# Substitutions in a minibinder against TusB

The target is the archaeal sulfurtransferase complex subunit TusB.

Target sequence: MKVRYLIWLSNQCTSVREIIEVMKTQGIETDLLLVQDGVYLVDKGCPHTAEIQDLKVKVHALKQHIEERGISARLVVDVDQIEYPELVDLLMEKYDKVISL

Starting binder sequence: NGKFRRIYQTLIEFIDLILAKIIRIRDKAIGEGNFAYASALQKIIQKFKALRARIKYLYDNPSPSDSDELVASLILTMIDLINEWRDIKAANIQ

Predicted starting complex, target first:
């Protein structure tokens, strides 16, 4: 059984490559959860967005926070846009641990 | 300033959904006679309620102490409680 962590990002577009690669060396699969300003990680203006494509990690983002920031047409990766109830289910049911950046 | 107000509102909404789910799981555990699990769940429910009350107070009482650092500490507290919930669930499955 694979150990799976969810990385919570809420402050800003930030680099996630190093932590994902370190987790992988520990046998830990990671997915991303983007809320608030963290949704800019998948906006075409973020310098770190290309990391996501290379790393091939699943990306979840709160749809409401993407829409409020007006970036729906600017997303450059495949993003699983979810609502609040799905986000809570994800946090509570799908992962062994949640990490905040 | 609306930035911190929106953040606190978001955290309260997340905590309310989390509480609703844990409360249903606790009630199910009680109905099945799994009182040790229900007791552990009740303790984590109380911790989430305490965090909610603190965030509600901040929401209702805007202050110069509202800061990115305070928000980060509240988010870390919420994440720690979610991880504690996960530990309680994992122990019960054993």
């Amino acid at each position: 059984m694979k150990v799976r962590y969810l990385i919570w990002l809420s402050n800003q577009c930030t680099s996630v490559r190093e932590i994902i690669e370190v987790m992988k060396t520990q046998g830990i699969e990671t997915d991303l959860l983007l809320v608030q300003d963290g949704v800019y990680l998948v906006d075409k203006g973020c310098p770190h967005t290309a990391e996501i494509q290379d790393l091939k990690v699943k990306v979840h983002a709160l749809k409401q926070h993407i829409e409020e920031r007006g970036i729906s047409a600017r997303l450059v990766v495949d993003v699983d846009q979810i609502e609040y109830p799905e986000l809570v289910d994800l946090l509570m049911e799908k992962y062994d641990k949640v990490i905040s950046l | 300033n609306g930035k911190f107000r929106r953040i606190y509102q978001t955290l309260i909404e997340f905590i309310d959904l989390i509480l609703a789910k844990i409360i249903r799981i606790r009630d199910k555990a009680i109905g099945e006679g799994n009182f040790a699990y229900a007791s552990a769940l009740q303790k984590i429910i109380q911790k989430f309620k305490a965090l909610r009350a603190r965030i509600k107070y901040l929401y209702d009482n805007p202050s110069p102490s509202d800061s990115d650092e305070l928000v980060a500490s509240l988010i870390l507290t919420m994440i720690d409680l979610i991880n504690e919930w996960r530990d309680i669930k994992a122990a019960n499955i054993q």

Every structure and outcome described here is computed rather than measured.

## N83W

In the binder's third helix, N83 rests against target K97 and hydrogen-bonds to the backbone of target V98. How does N83W affect predicted binding?

Unfavourably: predicted binding suffers, and the starting design remains the current lead. The variant cannot be placed reliably on the target. Tryptophan probably cannot reproduce the small amide's hydrogen bond, and may be too large to sit so near the target's strand.

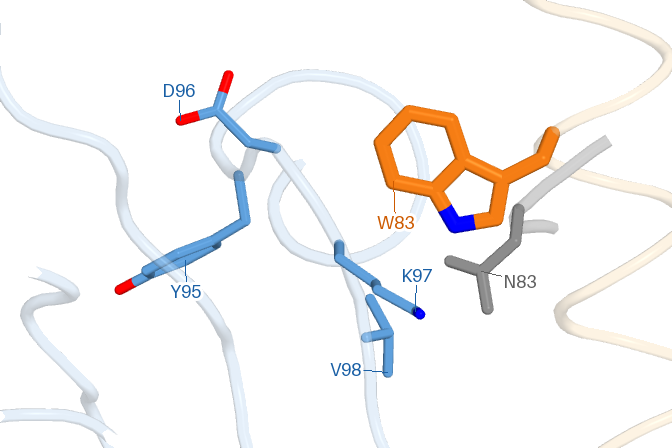
N83W is shown with the old side chain in gray, the new one in orange and target Y95, D96, K97 and V98 in blue. Each close-up shows one of several predicted models, with close polar atoms joined by dashes; the text counts only contacts that most of the models share.

## I18V and I79E

Binder I18, in the first helix, touches target M92, while I79, in the third, lies against target W8 and V98. Is a variant with I18V and I79E a better binder than the current lead?

No, it is predicted to bind worse and is set aside. Its position on the target is uncertain. Valine shortens one nonpolar side chain and glutamate brings charge to a hydrophobic patch, so either substitution could be responsible.

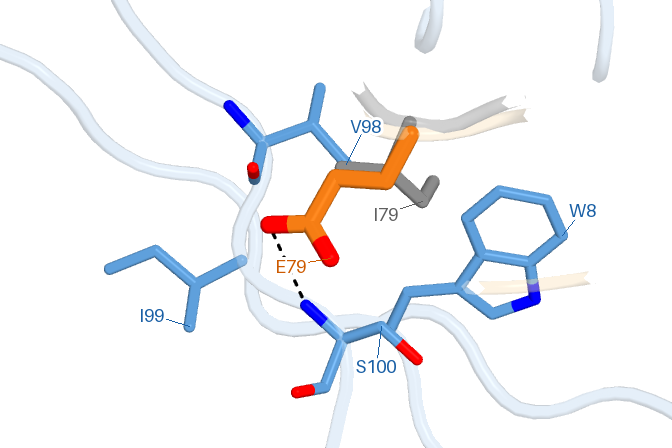
I79E is shown with target W8, V98, I99 and S100.

## I79S

I79S alone replaces the isoleucine that meets target W8 and V98 with a small, polar serine. Does it push affinity up or down?

Down, according to the prediction, so I79 stays. No dependable binding arrangement emerges. Because serine is uncharged, the result suggests that simply giving up nonpolar bulk against these strand residues is costly.

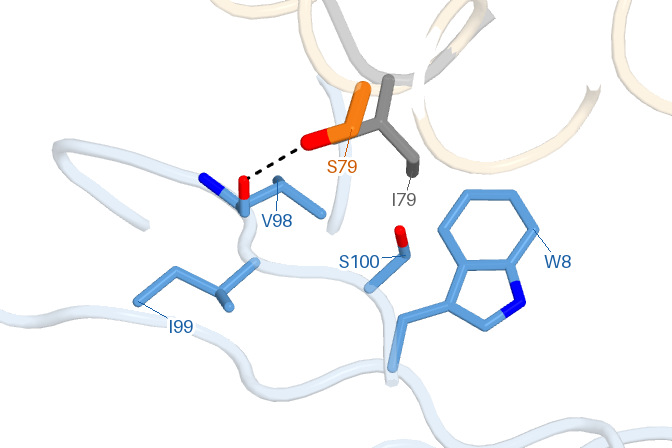
I79S appears beside target W8, V98, I99 and S100.

## E13R

In the binder's first helix, E13 lies against target Y84 and hydrogen-bonds to it. Would E13R compromise the binder's hold?

That is unlikely: the hold is predicted to tighten, and this variant becomes the current lead. R13 keeps the packing against Y84 without the hydrogen bond, so the contacts alone do not explain the gain. Removing a negative charge from this spot may help.

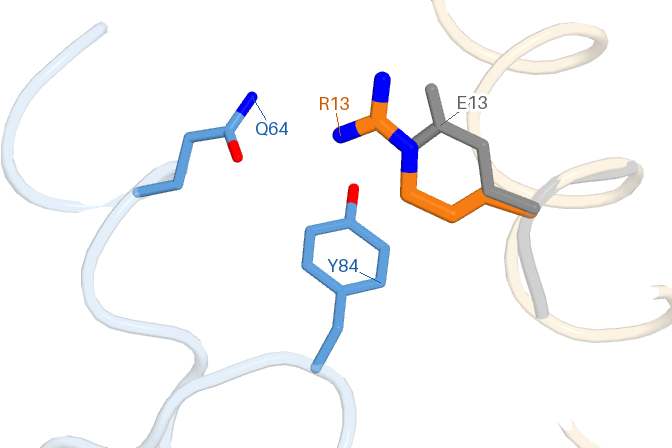
E13R is drawn with target Q64 and Y84.

## I18K

Binder I18 sits against M92, on a helix of the target. Does I18K reduce affinity?

Yes, predicted affinity falls sharply, and the substitution is dropped. The model finds no convincing placement for the variant. Methionine offers a nonpolar surface with nothing to balance lysine's charge, and burying that charge away from water is probably expensive.

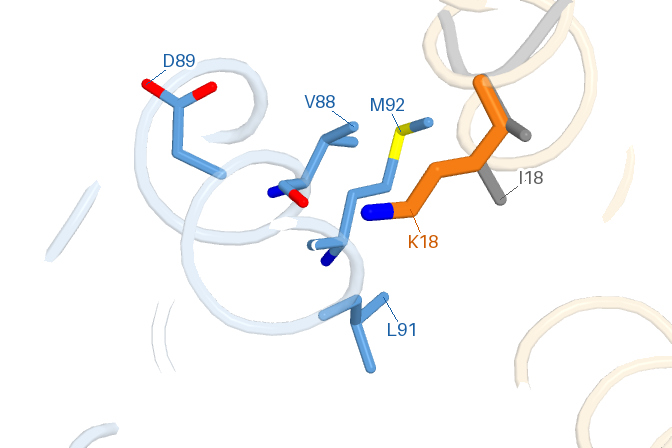
The I18K variant is laid onto the current lead's pose, beside target V88, D89, L91 and M92.

## I79R and W85Y

In the current lead, I79 touches target W8, V98 and S100, and W85, further along the third helix, touches target M92. Would you expect I79R with W85Y to destabilise the complex?

Yes, the complex is predicted to be less stable, and neither substitution is kept. The new contacts cannot be read with confidence. A penalty for arginine would fit the other polar replacements of I79, but tyrosine's smaller ring may also cover M92 less well.

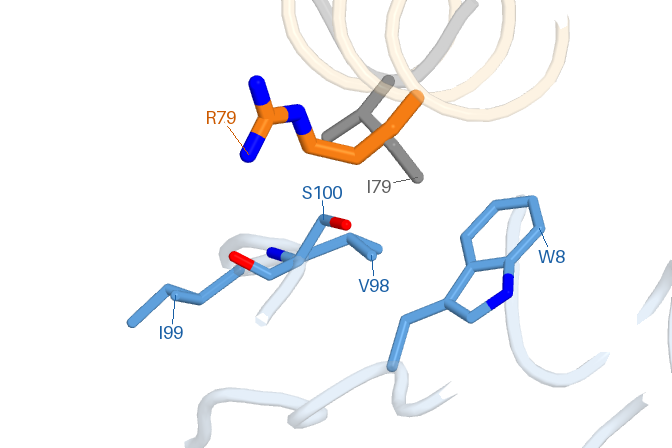
I79R is shown near target W8, V98, I99 and S100.

## T10M and F14W

On the binder's first helix, T10 hydrogen-bonds to target Q36, and F14 nestles among target W8, Y84 and L87. What effect do T10M and F14W together have on binding?

An unfavourable one: modelled binding weakens, and the current lead stands. The variant has no trustworthy bound structure. Methionine lacks threonine's hydrogen-bonding hydroxyl, and tryptophan may crowd the space that phenylalanine fills, but the two effects cannot be separated.

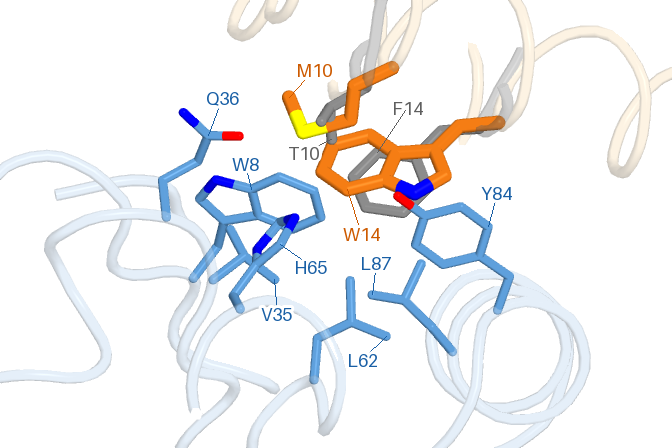
T10M and F14W appear with target W8, V35, Q36, L62, H65, Y84 and L87.

## K21I

Binder K21, in the first helix, forms a salt bridge with target D89 and leans on target M92. Would you agree that the K21I variant binds better than the current lead?

The prediction disagrees: it binds far worse, so K21 stays. How the variant would sit is unresolved. Isoleucine has no polar group to offer target D89 or nearby E93, which may leave this acidic edge without a suitable partner.

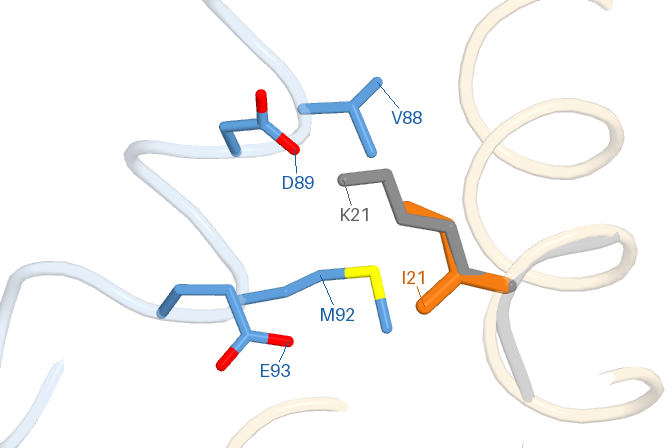
The K21I variant is overlaid on the current lead's pose, with target V88, D89, M92 and E93.

## R13H

Binder R13 rests on the ring of target Y84. In which direction does R13H move affinity?

Neither, it seems: computed affinity is about the same, and the current lead keeps R13. H13 also lies against Y84. Arginine and histidine both have flat groups suited to an aromatic neighbour, and both lack the original glutamate's negative charge, which may explain their similar showing.

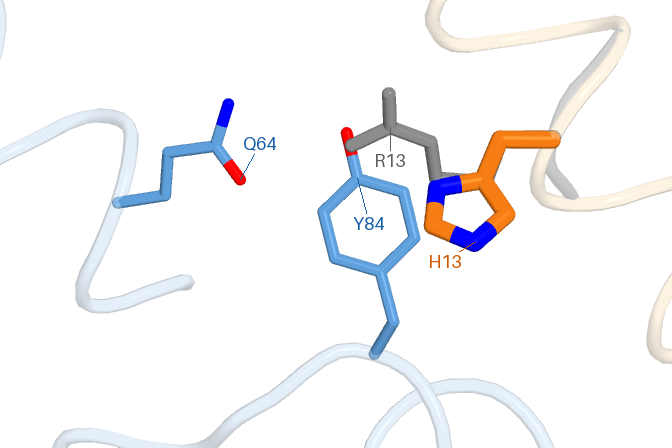
R13H is shown beside target Q64 and Y84.

## M78I

M78, in the binder's third helix, contacts target W8. Is M78I likely to loosen the binder's hold?

Yes, a weaker hold is predicted, and methionine is retained. The variant's docking is too uncertain to interpret. Both residues are hydrophobic, so shape is the likelier issue: flexible methionine can bend along a tryptophan ring, whereas isoleucine branches near the backbone and has less reach.

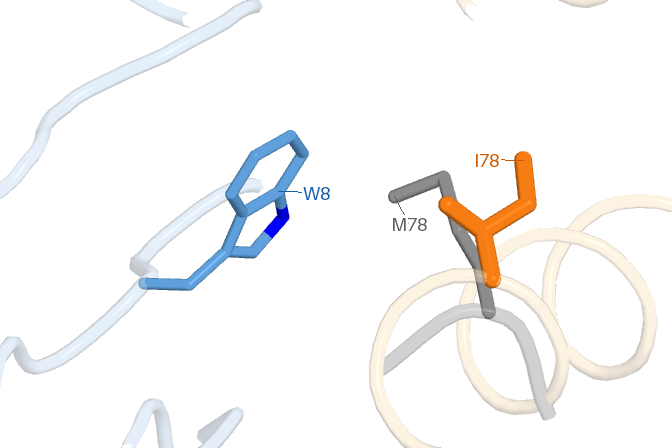
M78I is drawn next to target W8.

## L17F and I22L

In the binder's first helix, L17 touches target Y84 and V88, and I22 touches target M92. Does combining L17F with I22L reduce affinity?

No, predicted affinity stays about as it is, and the pair is not carried forward. F17 keeps both of leucine's partners and also reaches target P85, while L22 still meets M92. Both sites remain nonpolar, and the added contact brings no evident net benefit.

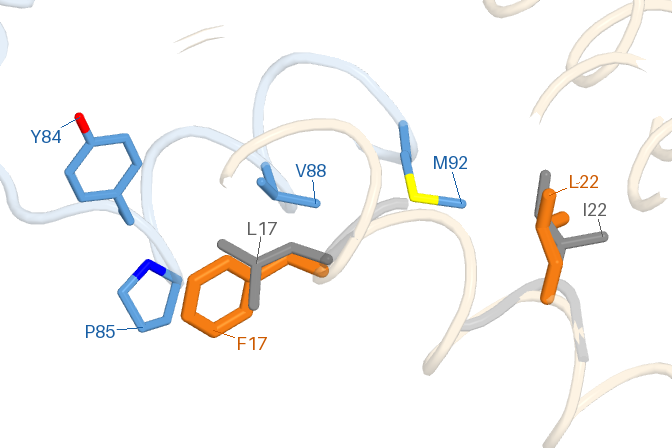
L17F and I22L appear with target Y84, P85, V88 and M92.

## L17F

Here L17F is made alone, replacing the leucine against target Y84 and V88 while binder I22 stays. Should this destabilise the complex?

Yes, computed stability drops, so L17 remains. No reliable arrangement is found. Comparison with the preceding variant suggests that I22L helps the binder accommodate the larger ring, although the contacts do not show how. A substitution's effect can depend on what accompanies it.

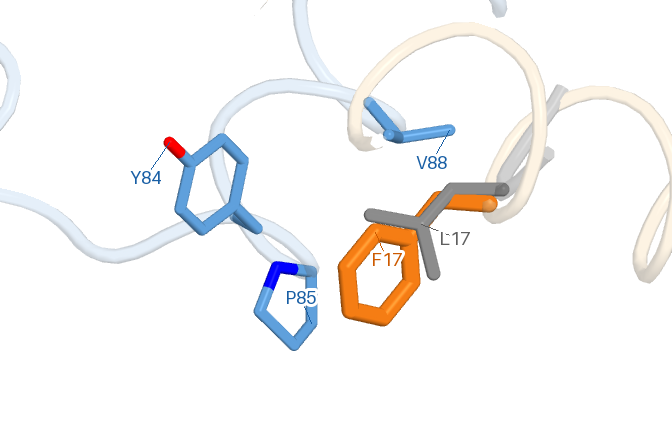
L17F is shown with target Y84, P85 and V88.

## F14H and I18L

Binder F14 contacts target W8, Y84 and L87, and binder I18 contacts target M92. How would you characterise the effect of F14H with I18L?

It is unfavourable: binding is predicted to suffer, and both are discarded. The variant's placement is doubtful. Histidine puts polar nitrogens into a largely hydrophobic site, and leucine alters the shape presented to M92. Either or both could matter.

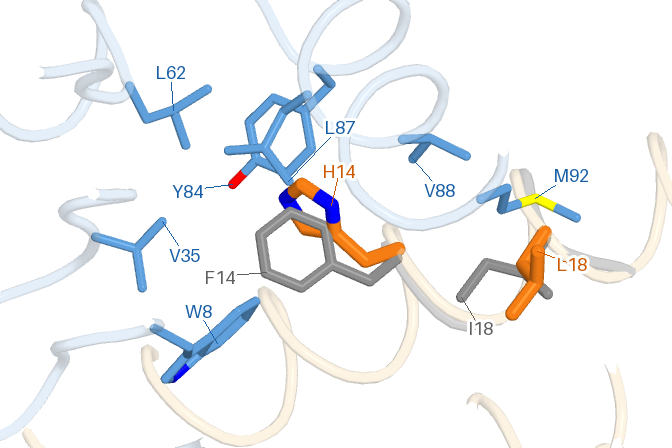
The variant with F14H and I18L is laid onto the current lead's pose, among target W8, V35, L62, Y84, L87, V88 and M92.

## K21H

Binder K21 pairs with target D89 and touches target M92. Does K21H make a better binder than the current lead?

No, the two are predicted to be about equal, and lysine stays. H21 gives up the salt bridge but hydrogen-bonds to target E93 and lies against V88, M92 and E93. Elsewhere, binder T10 trades its hydrogen bond to target Q36 for packing, while binder F14 and I82 gain contact with target V35 and M92, respectively. Set beside K21I, this suggests that position 21 needs a polar partner for the acidic edge, though not necessarily a salt bridge.

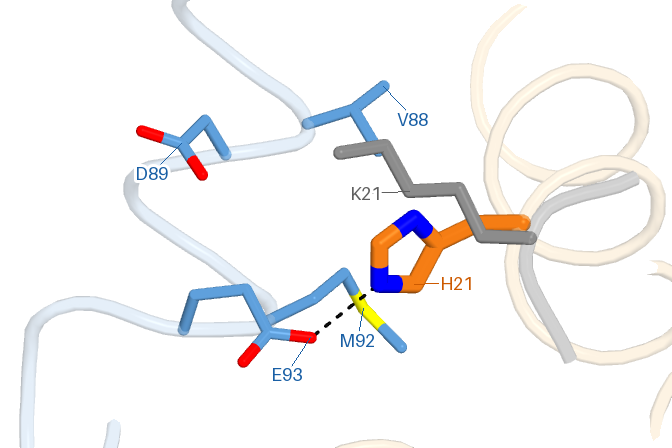
K21H is drawn with target V88, D89, M92 and E93.

## R6L and F14I

In the binder's first helix, R6 only grazes target Q36, while F14 sits among target W8, Y84 and L87. Do R6L and F14I together send affinity up or down?

Up, and by a large predicted margin, making this variant the current lead. L6 still only brushes Q36, and I14 keeps phenylalanine's partners. Binder I7 now meets target Q36, and binder T10 gains packing and a hydrogen bond with target H65. The smaller residue at position 14 may let the helix settle closer, but neither substitution is tested alone, so the credit belongs to the pair.

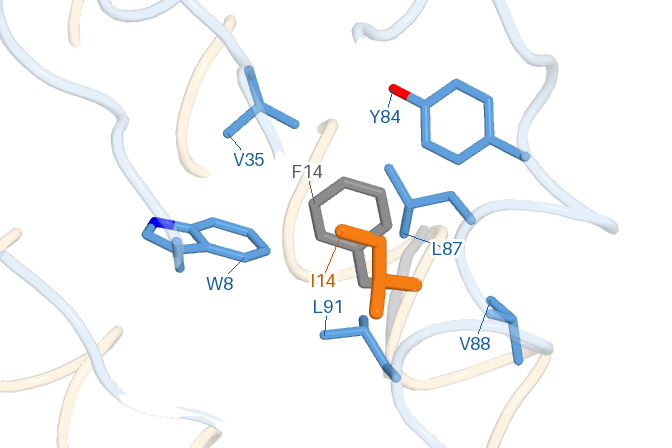
F14I appears among target W8, V35, Y84, L87, V88 and L91.

## T10D and L76Q

Binder T10 now hydrogen-bonds to target Q36, H65 and Y84, also resting against H65 and Y84. L76, in the third helix, scarcely reaches target S100. Would T10D with L76Q compromise the hold?

Probably not: the modelled hold is about the same, and the current lead is unchanged. D10 preserves the hydrogen bonds and the packing against Y84, while Q76 stays marginal. Packing is lost between binder position 10 and target H65, binder L11 and target W8, and binder I79 and target S100. The retained polar network may be why the pair is tolerated.

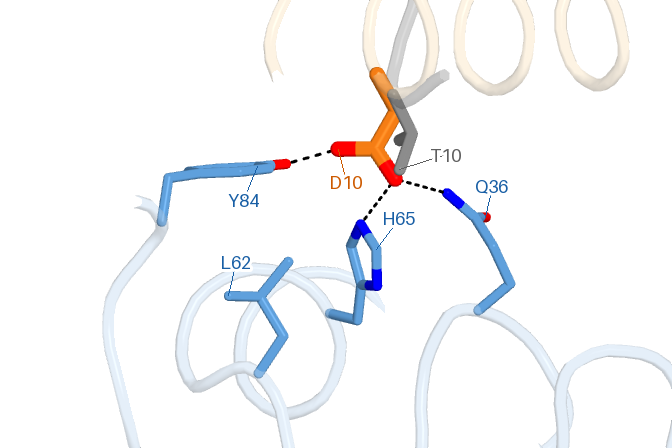
T10D is shown with target Q36, L62, H65 and Y84.

## R86K

In the binder's third helix, R86 hydrogen-bonds to the backbone of target M92, Y95 and D96, and lies against Y95 and D96. Does R86K lower affinity?

No, it raises predicted affinity, and the variant becomes the current lead. K86 hydrogen-bonds to the backbone of target L91, M92 and Y95 and rests against D96 and K97. Backbone carbonyls at the end of a helix attract positive groups, and lysine's compact tip may fit among them better than arginine's broad one.

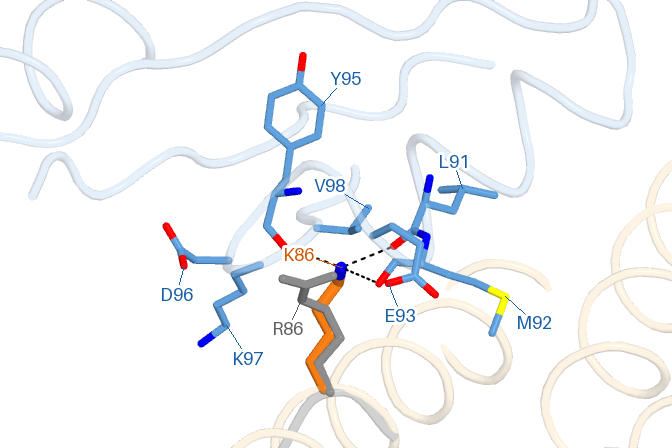
R86K is drawn with target L91, M92, E93, Y95, D96, K97 and V98.

## The design with R6L, E13R, F14I and R86K

The best design overall carries these four substitutions and is predicted to bind far better than the start, with a confidently modelled interface.

Final binder sequence: NGKFRLIYQTLIRIIDLILAKIIRIRDKAIGEGNFAYASALQKIIQKFKALRARIKYLYDNPSPSDSDELVASLILTMIDLINEWKDIKAANIQ

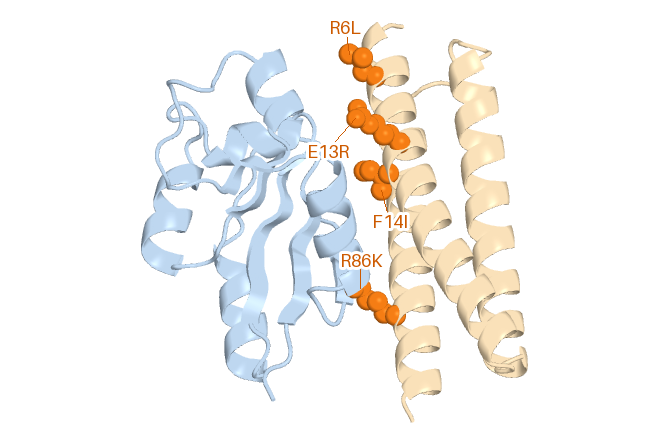
The whole final complex is shown with the target in pale blue, the binder in pale orange and the side chains that differ from the start as orange spheres.

## What TusB wants from a binder

The predictions favour a hydrophobic face built from the binder's first and third helices. Binder I14, I75, M78 and I79 gather around target W8, while L17 meets target Y84 and V88. Binder I18, I22 and W85 cover target M92, and I82 meets target L91. Shape appears to matter: methionine is preferred to isoleucine at 78, and isoleucine does well at 14 when accompanied by L6.

Around this core, the predictions favour a hydrogen-bonding side chain at binder position 10, arginine or histidine at 13, and lysine or histidine at 21. Binder N83 and K86 suit the target's exposed backbone, and binder K89 pairs with target E93.

They argue against polar or charged residues at binder positions 18 and 79, glutamate at 13, and tryptophan at 83. Phenylalanine at 17 is tolerated only alongside I22L, and tryptophan and histidine at 14 are suspect, though tested only in pairs. The largest predicted losses come from putting lysine at hydrophobic position 18 and isoleucine at polar position 21.